The site on competence protein ComFB, from Gammaproteobacteria, poses a problem of mixed chemistry. Its helices place leucine, alanine and methionine side chains among acidic groups, and a nearby loop is rich in arginine. A binder must cover the nonpolar surface without stranding the charges around it. Every structure and binding outcome described here is a computational prediction, not a measurement.

Target sequence: MLLHAGRRRDQLPAGVDSIHNYYELQVLDEIAQRSERALEDADFMADVACVALNHLPPRYIRHDVDMSFFLSPQEQEEMQEKVRKSVKEAIKYVLKREEENHES

Starting design, a 93-residue minibinder: MEEEEEEFIEELERIMDKILEEAKEYDEELAEELEEIFKKFRRARRKGGGSEEVLEEILEELEELAQEYKGDLTMYWNIARAYYKLRRILASQ

Predicted starting complex, target first:
Amino acid sequence: MLLHAGRRRDQLPAGVDSIHNYYELQVLDEIAQRSERALEDADFMADVACVALNHLPPRYIRHDVDMSFFLSPQEQEEMQEKVRKSVKEAIKYVLKREEENHES
Amino acid sequence: MEEEEEEFIEELERIMDKILEEAKEYDEELAEELEEIFKKFRRARRKGGGSEEVLEEILEELEELAQEYKGDLTMYWNIARAYYKLRRILASQ
Repeated sequence: MLLHAGRRRDQLPAGVDSIHNYYELQVLDEIAQRSERALEDADFMADVACVALNHLPPRYIRHDVDMSFFLSPQEQEEMQEKVRKSVKEAIKYVLKREEENHES
Repeated sequence: MEEEEEEFIEELERIMDKILEEAKEYDEELAEELEEIFKKFRRARRKGGGSEEVLEEILEELEELAQEYKGDLTMYWNIARAYYKLRRILASQ
């Protein structure tokens, strides 16, 4: 295995540092807009983000590439709708899981 | 009416101070950029600007700052937190 605990991020090649899932940014923005709790509860935010991202198709990009150059306005709206639905359902799922853990 | 405006300003100032404190712990350059934006709010208020109108201008500047950090997830999240915290105060009239 090549991976080690404690590996420093600044040891990676610059291009690798720029690789992101496009939906990461969009999911965080949608969570911040919809959920006041997520603004103050990092664990809740992270749980919702993970659930939402796991229900979105992978879309890896370099962060120095603007996807607006490659997507029509129609495609951008379709992707935004996927994000809105995914985050909405993720919030419901996490909240329901919390309620189930506290019911007797 | 004047007491409601003062309570709004006091809550807003408290939230701005907390945002700056958290930003300083994370990244001093971000904290400096946020502080300059918040100083514009205070300056405009001293000149008689309406508190809601000035806050809307600050929100626009936060949107512009967020665009500068689209490639840095953690930086973007910190700016988005600031933006939406302040926006919720404006919406909760």

The binder initially docks mainly through helix 4. Its Leu73, Tyr76, Trp77 and Tyr84 lie along the target's helical face, Arg81 and Lys85 pair with target Glu40, and Arg88 hydrogen-bonds to the backbone of target Gln33. All swaps are in the binder, and each variant is built on the best design so far.

## Variant 1

Trp77Met with Arg81His leaves the predicted hold on the target far looser than in the starting design. Both positions are in helix 4: Trp77 spans target Leu28, Ala32, Ala38 and Met45, while Arg81 engages Leu39 and Glu40. Methionine is narrower and histidine shorter and mostly uncharged, but no reliable complex emerges to show which matters.

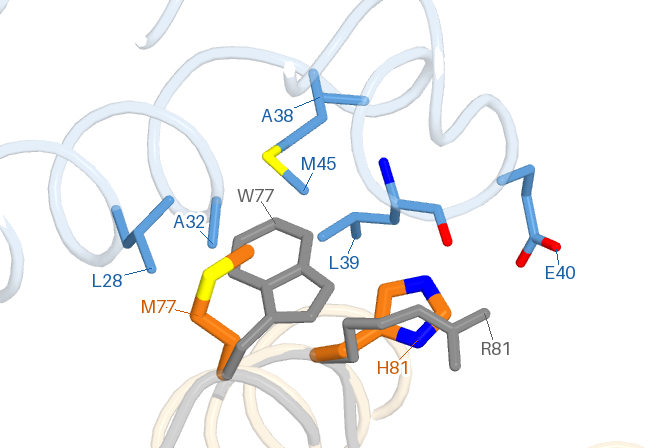
Trp77Met and Arg81His are overlaid on the earlier pose near target Leu28, Leu39, Glu40 and Met45, with old side chains gray, new ones orange and target residues blue. These views use one predicted model apiece and draw its polar contacts as dashes; the discussion ignores those that don't recur across predictions.

## Variant 2

Tyr76Asn with Arg81Trp is evaluated for binding, and the prediction is strongly unfavorable. Tyr76 covers target Leu25 and hydrogen-bonds to Asp29, a span probably beyond asparagine, while tryptophan puts a bulky neutral ring beside Glu40. The docking is too uncertain to reveal new contacts.

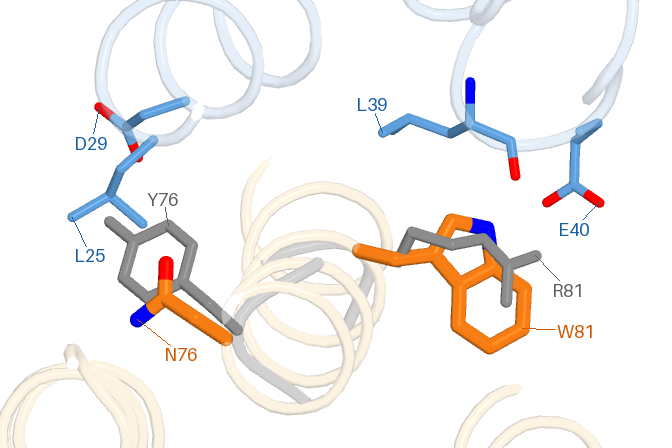
Tyr76Asn and Arg81Trp are overlaid on the earlier pose beside target Leu25, Asp29, Leu39 and Glu40.

## Variant 3

Set against the starting design, Trp77Met with Tyr84Thr is predicted to be far inferior. Tyr84 rests on target Ala32, Gln33 and Leu39 and hydrogen-bonds to Asp29. No dependable pose remains, plausibly because removing both rings leaves too little surface to cover the helical face.

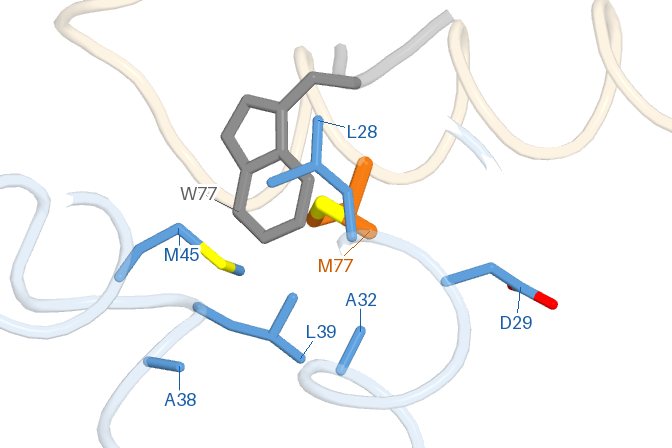
Trp77Met is shown with target Leu28, Ala32, Ala38, Leu39 and Met45.

## Variant 4

Gly71Asn with Lys85Arg leaves the modelled hold about as it was. Arginine preserves the helix 4 lysine's contact with target Leu39 and salt bridge to Glu40, as suits another long cation. In the loop before that helix, Asn71 meets target His63 more fully than glycine does, while binder Lys70 leaves Leu25. Neither swap is kept.

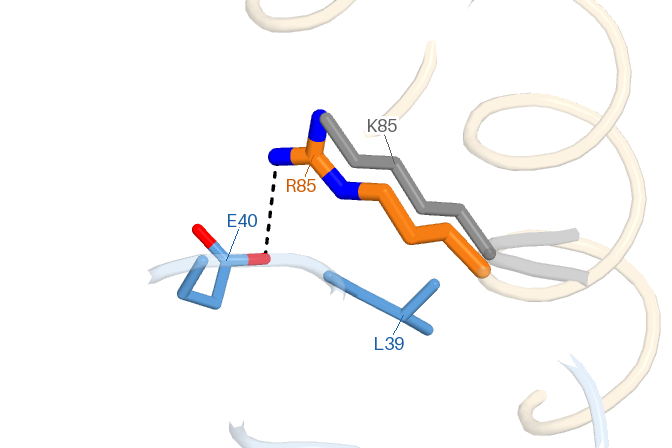
Lys85Arg is shown beside target Leu39 and Glu40.

## Variant 5

Tyr69Trp with Tyr84Trp receives a favorable binding prediction. In helix 3, Tyr69 has no persistent partner, whereas tryptophan lies against target Arg8. Trp84 retains the contacts with Ala32, Gln33 and Leu39 but gives up the Asp29 hydrogen bond, and binder Lys70 leaves Leu25. Indole rings suit both arginine and nonpolar surfaces, so either swap could contribute. Both are carried forward.

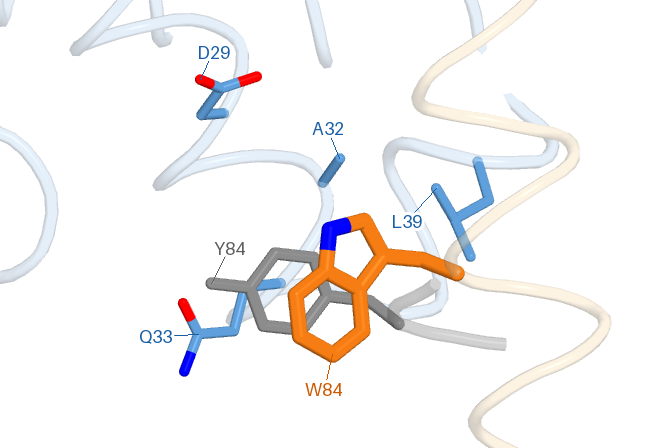
Tyr84Trp is shown with target Asp29, Ala32, Gln33 and Leu39.

## Variant 6

Against the new best design, Trp77Arg with Trp84Tyr is computed to bind far worse. The complex cannot be placed reliably. Tyr84 restores a residue that docks in the starting design, so suspicion falls on Arg77, which brings a charge to the nonpolar patch around target Leu28, Ala38 and Met45.

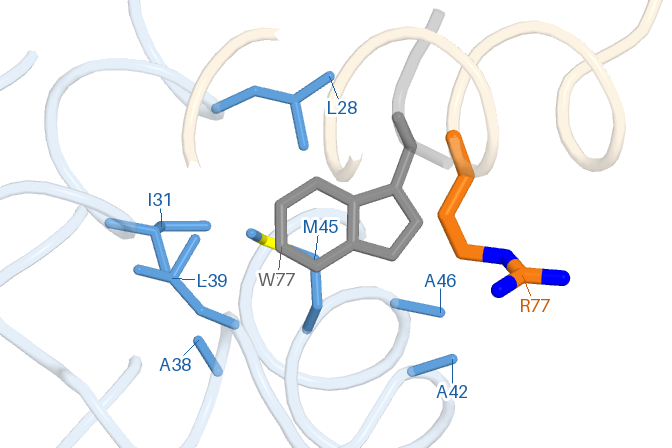
Trp77Arg is shown among target Leu28, Ile31, Ala38, Leu39 and Met45.

## Variant 7

Trp84Tyr with Arg88Leu makes the expected hold much looser. The pose shifts, with Tyr84 regaining its bond to target Asp29 and binder Lys70 returning to Leu25. Farther along helix 4, Leu88 still touches target Glu36 but cannot donate arginine's hydrogen bond to the Gln33 backbone. That bond may help position the helix, although this pair does not isolate it.

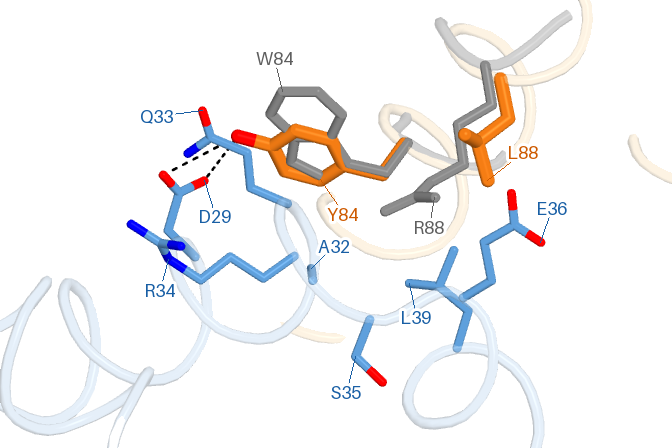
Trp84Tyr and Arg88Leu are shown with target Asp29, Ala32, Gln33, Glu36 and Leu39.

## Variant 8

For Asp72Tyr with Arg88Gln, the computed verdict is strongly unfavorable. Loop residue Asp72 has no lasting target contact, and no trustworthy pose shows where tyrosine would go. Glutamine can donate hydrogen bonds, but may lack the reach and charge that suit Arg88 to target Gln33 and Glu36.

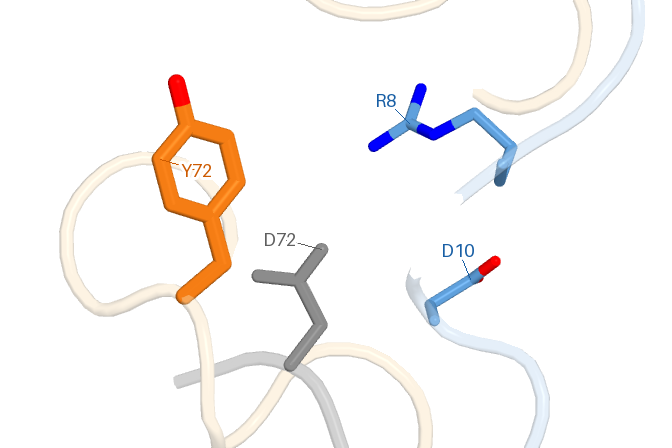
Asp72Tyr is overlaid on the earlier pose near target Arg8 and Asp10.

## Variant 9

Glu22Arg with Arg81Met is predicted to be far inferior to the best design so far. The first swap removes a like charge from helix 1 near target Glu40, while the second removes a salt bridge to that same residue. The docking becomes uncertain, and the contacts do not explain so large a decline.

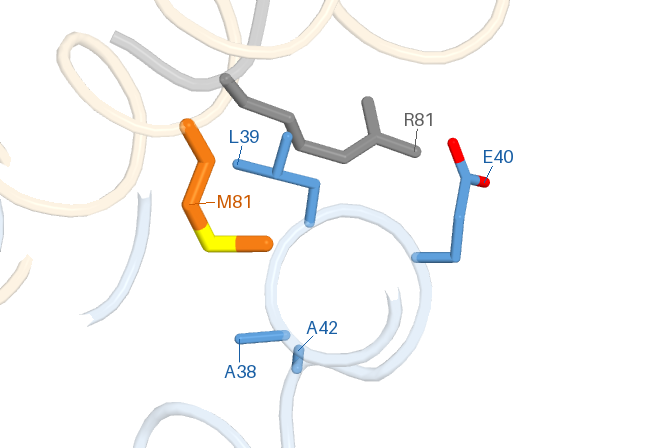
Arg81Met is shown with target Ala38, Leu39, Glu40 and Ala42.

## Variant 10

Lys70Arg, Gly71His and Ala80Ile together tighten the predicted hold. Arg70, like the lysine, only grazes target Leu25. His71 settles against Leu12 and Pro13 in the target's loop, where glycine offers almost nothing. In helix 4, Ile80 presses against target Leu28 and Ala32, whereas alanine only brushes the surface. Better filling at both places is a plausible cause, and all three swaps are carried forward.

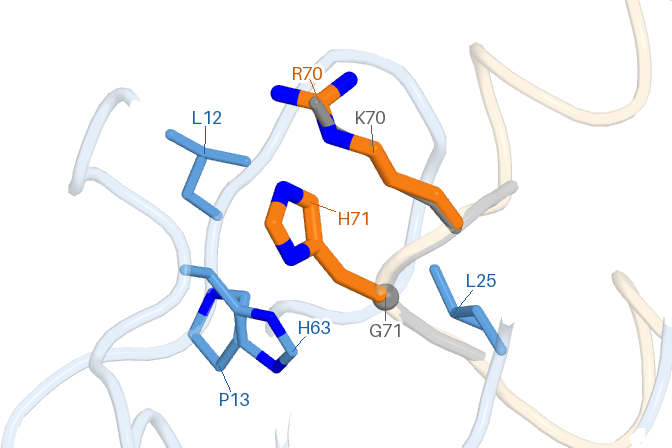
Gly71His and Lys70Arg are shown with target Leu12, Pro13, Leu25 and His63.

## Variant 11

Trp77Leu, Lys85Ile and Arg88Ile draw a strongly unfavorable prediction. They shrink the ring over target Leu28 and Met45 and remove the polar groups that reach Glu40 and the Gln33 backbone. No credible complex results, suggesting that nonpolar character alone cannot replace this combination of size and polar contacts.

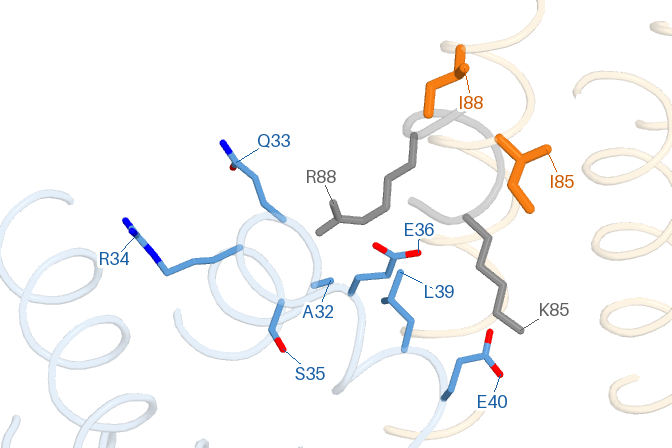
Arg88Ile and Lys85Ile are overlaid on the earlier pose near target Gln33, Glu36, Leu39 and Glu40.

## Variant 12

Compared with the best design so far, Arg70Lys with Leu73Ala is modelled as inferior. Lys70 gains contact with target Leu25, but alanine scarcely reaches Glu24 and Leu28, which leucine covers. Binder Glu68, Trp69 and His71 also lose their respective contacts with target Arg9, Arg8 and Leu12. Leu73 may therefore help seat the neighboring segment.

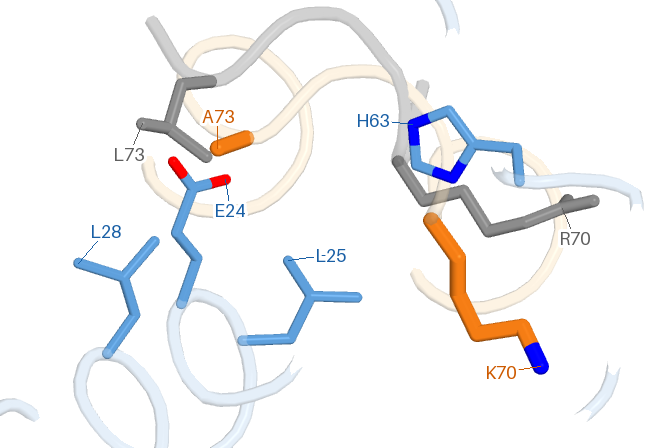
Leu73Ala and Arg70Lys are shown with target Glu24, Leu25, Leu28 and His63.

## Variant 13

His71Phe, Leu73Gln and Tyr76Lys leave the computed hold far looser. Phe71 keeps target Leu12 and Pro13 and adds His63. Gln73 hydrogen-bonds to target Glu24 but leaves Leu28, while Lys76 pairs with Glu24 and touches Leu28, abandoning Leu25 and Asp29. Binder Ile80 slides from Ala32 to Leu25. The new polar bonds apparently fail to repay the disturbed packing.

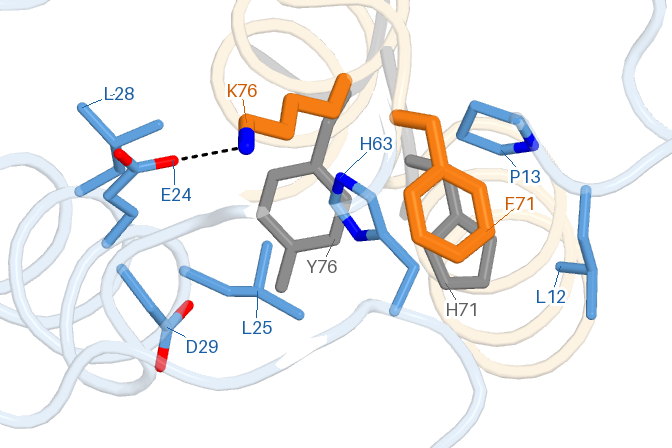
His71Phe and Tyr76Lys are shown with target Leu12, Pro13, Glu24, Leu25, Leu28, Asp29 and His63.

## Variant 14

Glu33Asp with Gly49Glu is rated about neutral for predicted binding. In helix 2, the shorter acid keeps the salt bridge to target Arg9, and loop position 49 stays clear of the interface. Binder Leu65 gains contact with Arg9 as Leu73 loses Leu28. The swaps are not retained.

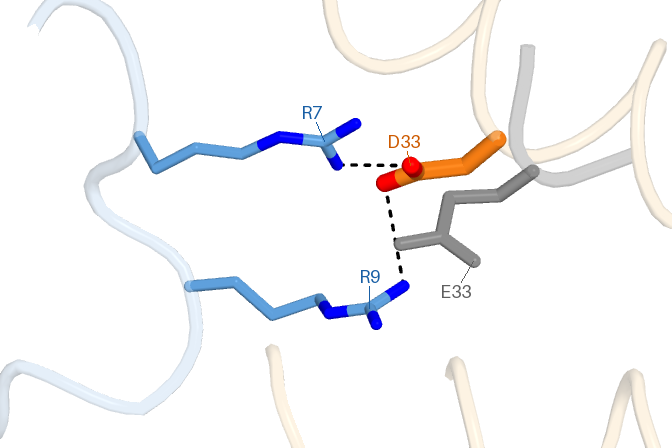
Glu33Asp is shown beside target Arg7 and Arg9.

## Variant 15

Glu68Gln with Tyr76Phe is expected to bind less well than the best design so far. Neutralizing Glu68 in helix 3 removes its salt bridge to target Arg9, and binder Trp69 and His71 lose contacts with the same loop. Phe76 lies against target Leu25 and Leu28 but lacks the hydroxyl for Asp29. New hydrogen bonds from binder Trp84 to Asp29 and Arg70 to the His63 backbone do not appear to compensate.

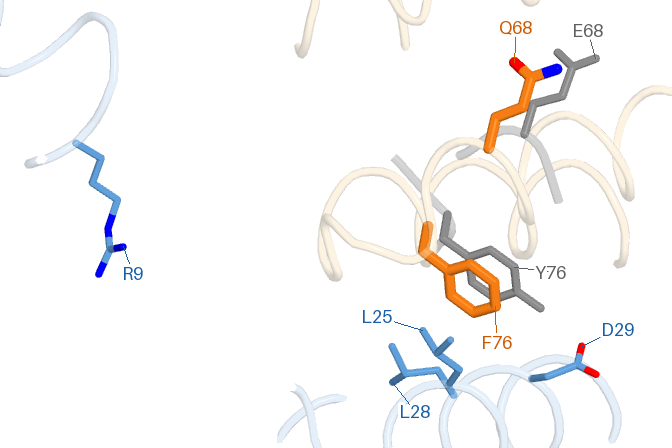
Tyr76Phe and Glu68Gln are shown with target Arg9, Leu25, Leu28 and Asp29.

## Variant 16

Lys18Ser with Tyr76Trp greatly loosens the modelled hold. Lys18, in helix 1, by now only skims target Glu40, and serine has no stable contact. Trp76 covers target Leu25, Leu28 and Asp29, but the Asp29 hydrogen bond passes to binder Trp84. Binder His71, Leu73 and Ile80 lose Pro13, Glu24 and Leu28 respectively, suggesting that the larger ring displaces its neighbors.

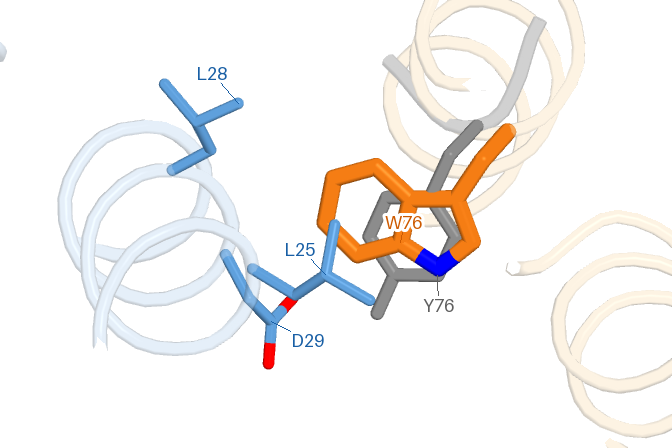
Tyr76Trp is shown with target Leu25, Leu28 and Asp29.

## Variant 17

For Ala44Leu, Arg81Ala and Trp84Tyr, the binding prediction is roughly neutral. Position 44 in helix 2 remains off the interface, and Tyr84 keeps target Ala32, Gln33 and Leu39. Ala81 gives up the Glu40 salt bridge and Leu39 backbone bond. New contacts from binder Asp27, Leu65 and Glu68 to target Arg7, Arg9 and Asp10 may offset this. Arg81 thus appears dispensable in this setting, but the swaps are not kept.

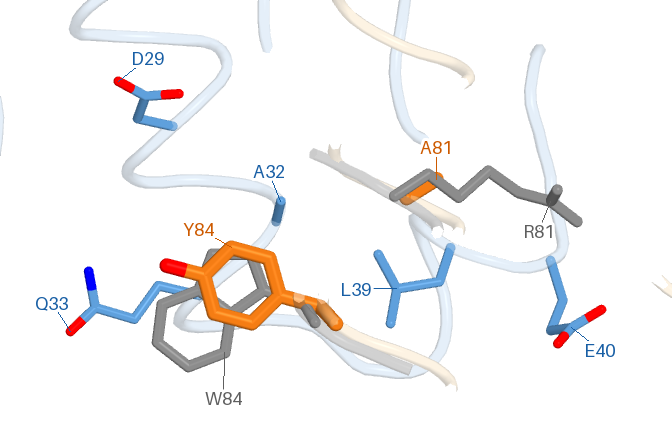
Trp84Tyr and Arg81Ala are shown with target Asp29, Ala32, Gln33, Leu39 and Glu40.

## What the target favors

The best design overall is variant 10, carrying Tyr69Trp, Lys70Arg, Gly71His, Ala80Ile and Tyr84Trp. It has a confidently modelled interface and is predicted to bind far better than the starting design.

Final sequence: MEEEEEEFIEELERIMDKILEEAKEYDEELAEELEEIFKKFRRARRKGGGSEEVLEEILEELEELAQEWRHDLTMYWNIIRAYWKLRRILASQ

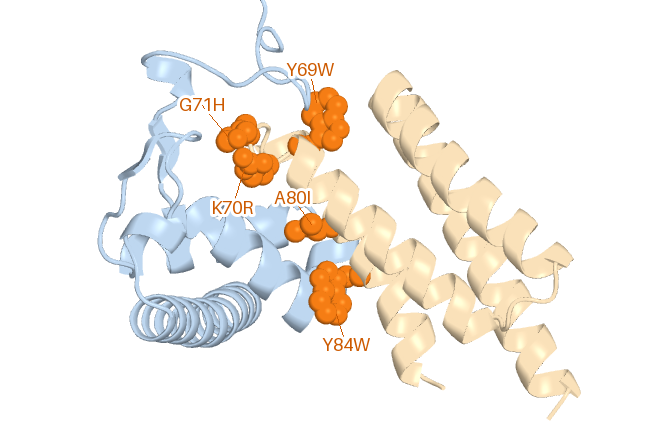
The whole final complex is shown with the target pale blue, the binder pale orange and side chains that differ from the start as orange spheres.

Because the swaps come in groups, preferences at single positions are inferences. The predictions favor a continuous nonpolar ridge on binder helix 4: leucine at 73, tryptophan at 77, isoleucine at 80 and tryptophan or tyrosine at 84, covering the target from Leu28 to Leu39 and Met45. Tyrosine suits 76, where it both covers Leu25 and bonds to Asp29. At the edge, they favor Arg88 for the Gln33 backbone and lysine or arginine at 85 for Glu40, with Arg81 less clearly required. The target's loop is best met by binder Trp69 against its arginines, His71 against Leu12 and Pro13, and acids at 33 and 68 for Arg9.

The predictions argue against shrinking or charging Trp77, making Leu73 small or polar, and replacing Tyr76 or Arg88, since every variant containing such a swap fares worse. New polar bonds appear to be a poor trade when they come at the cost of packing.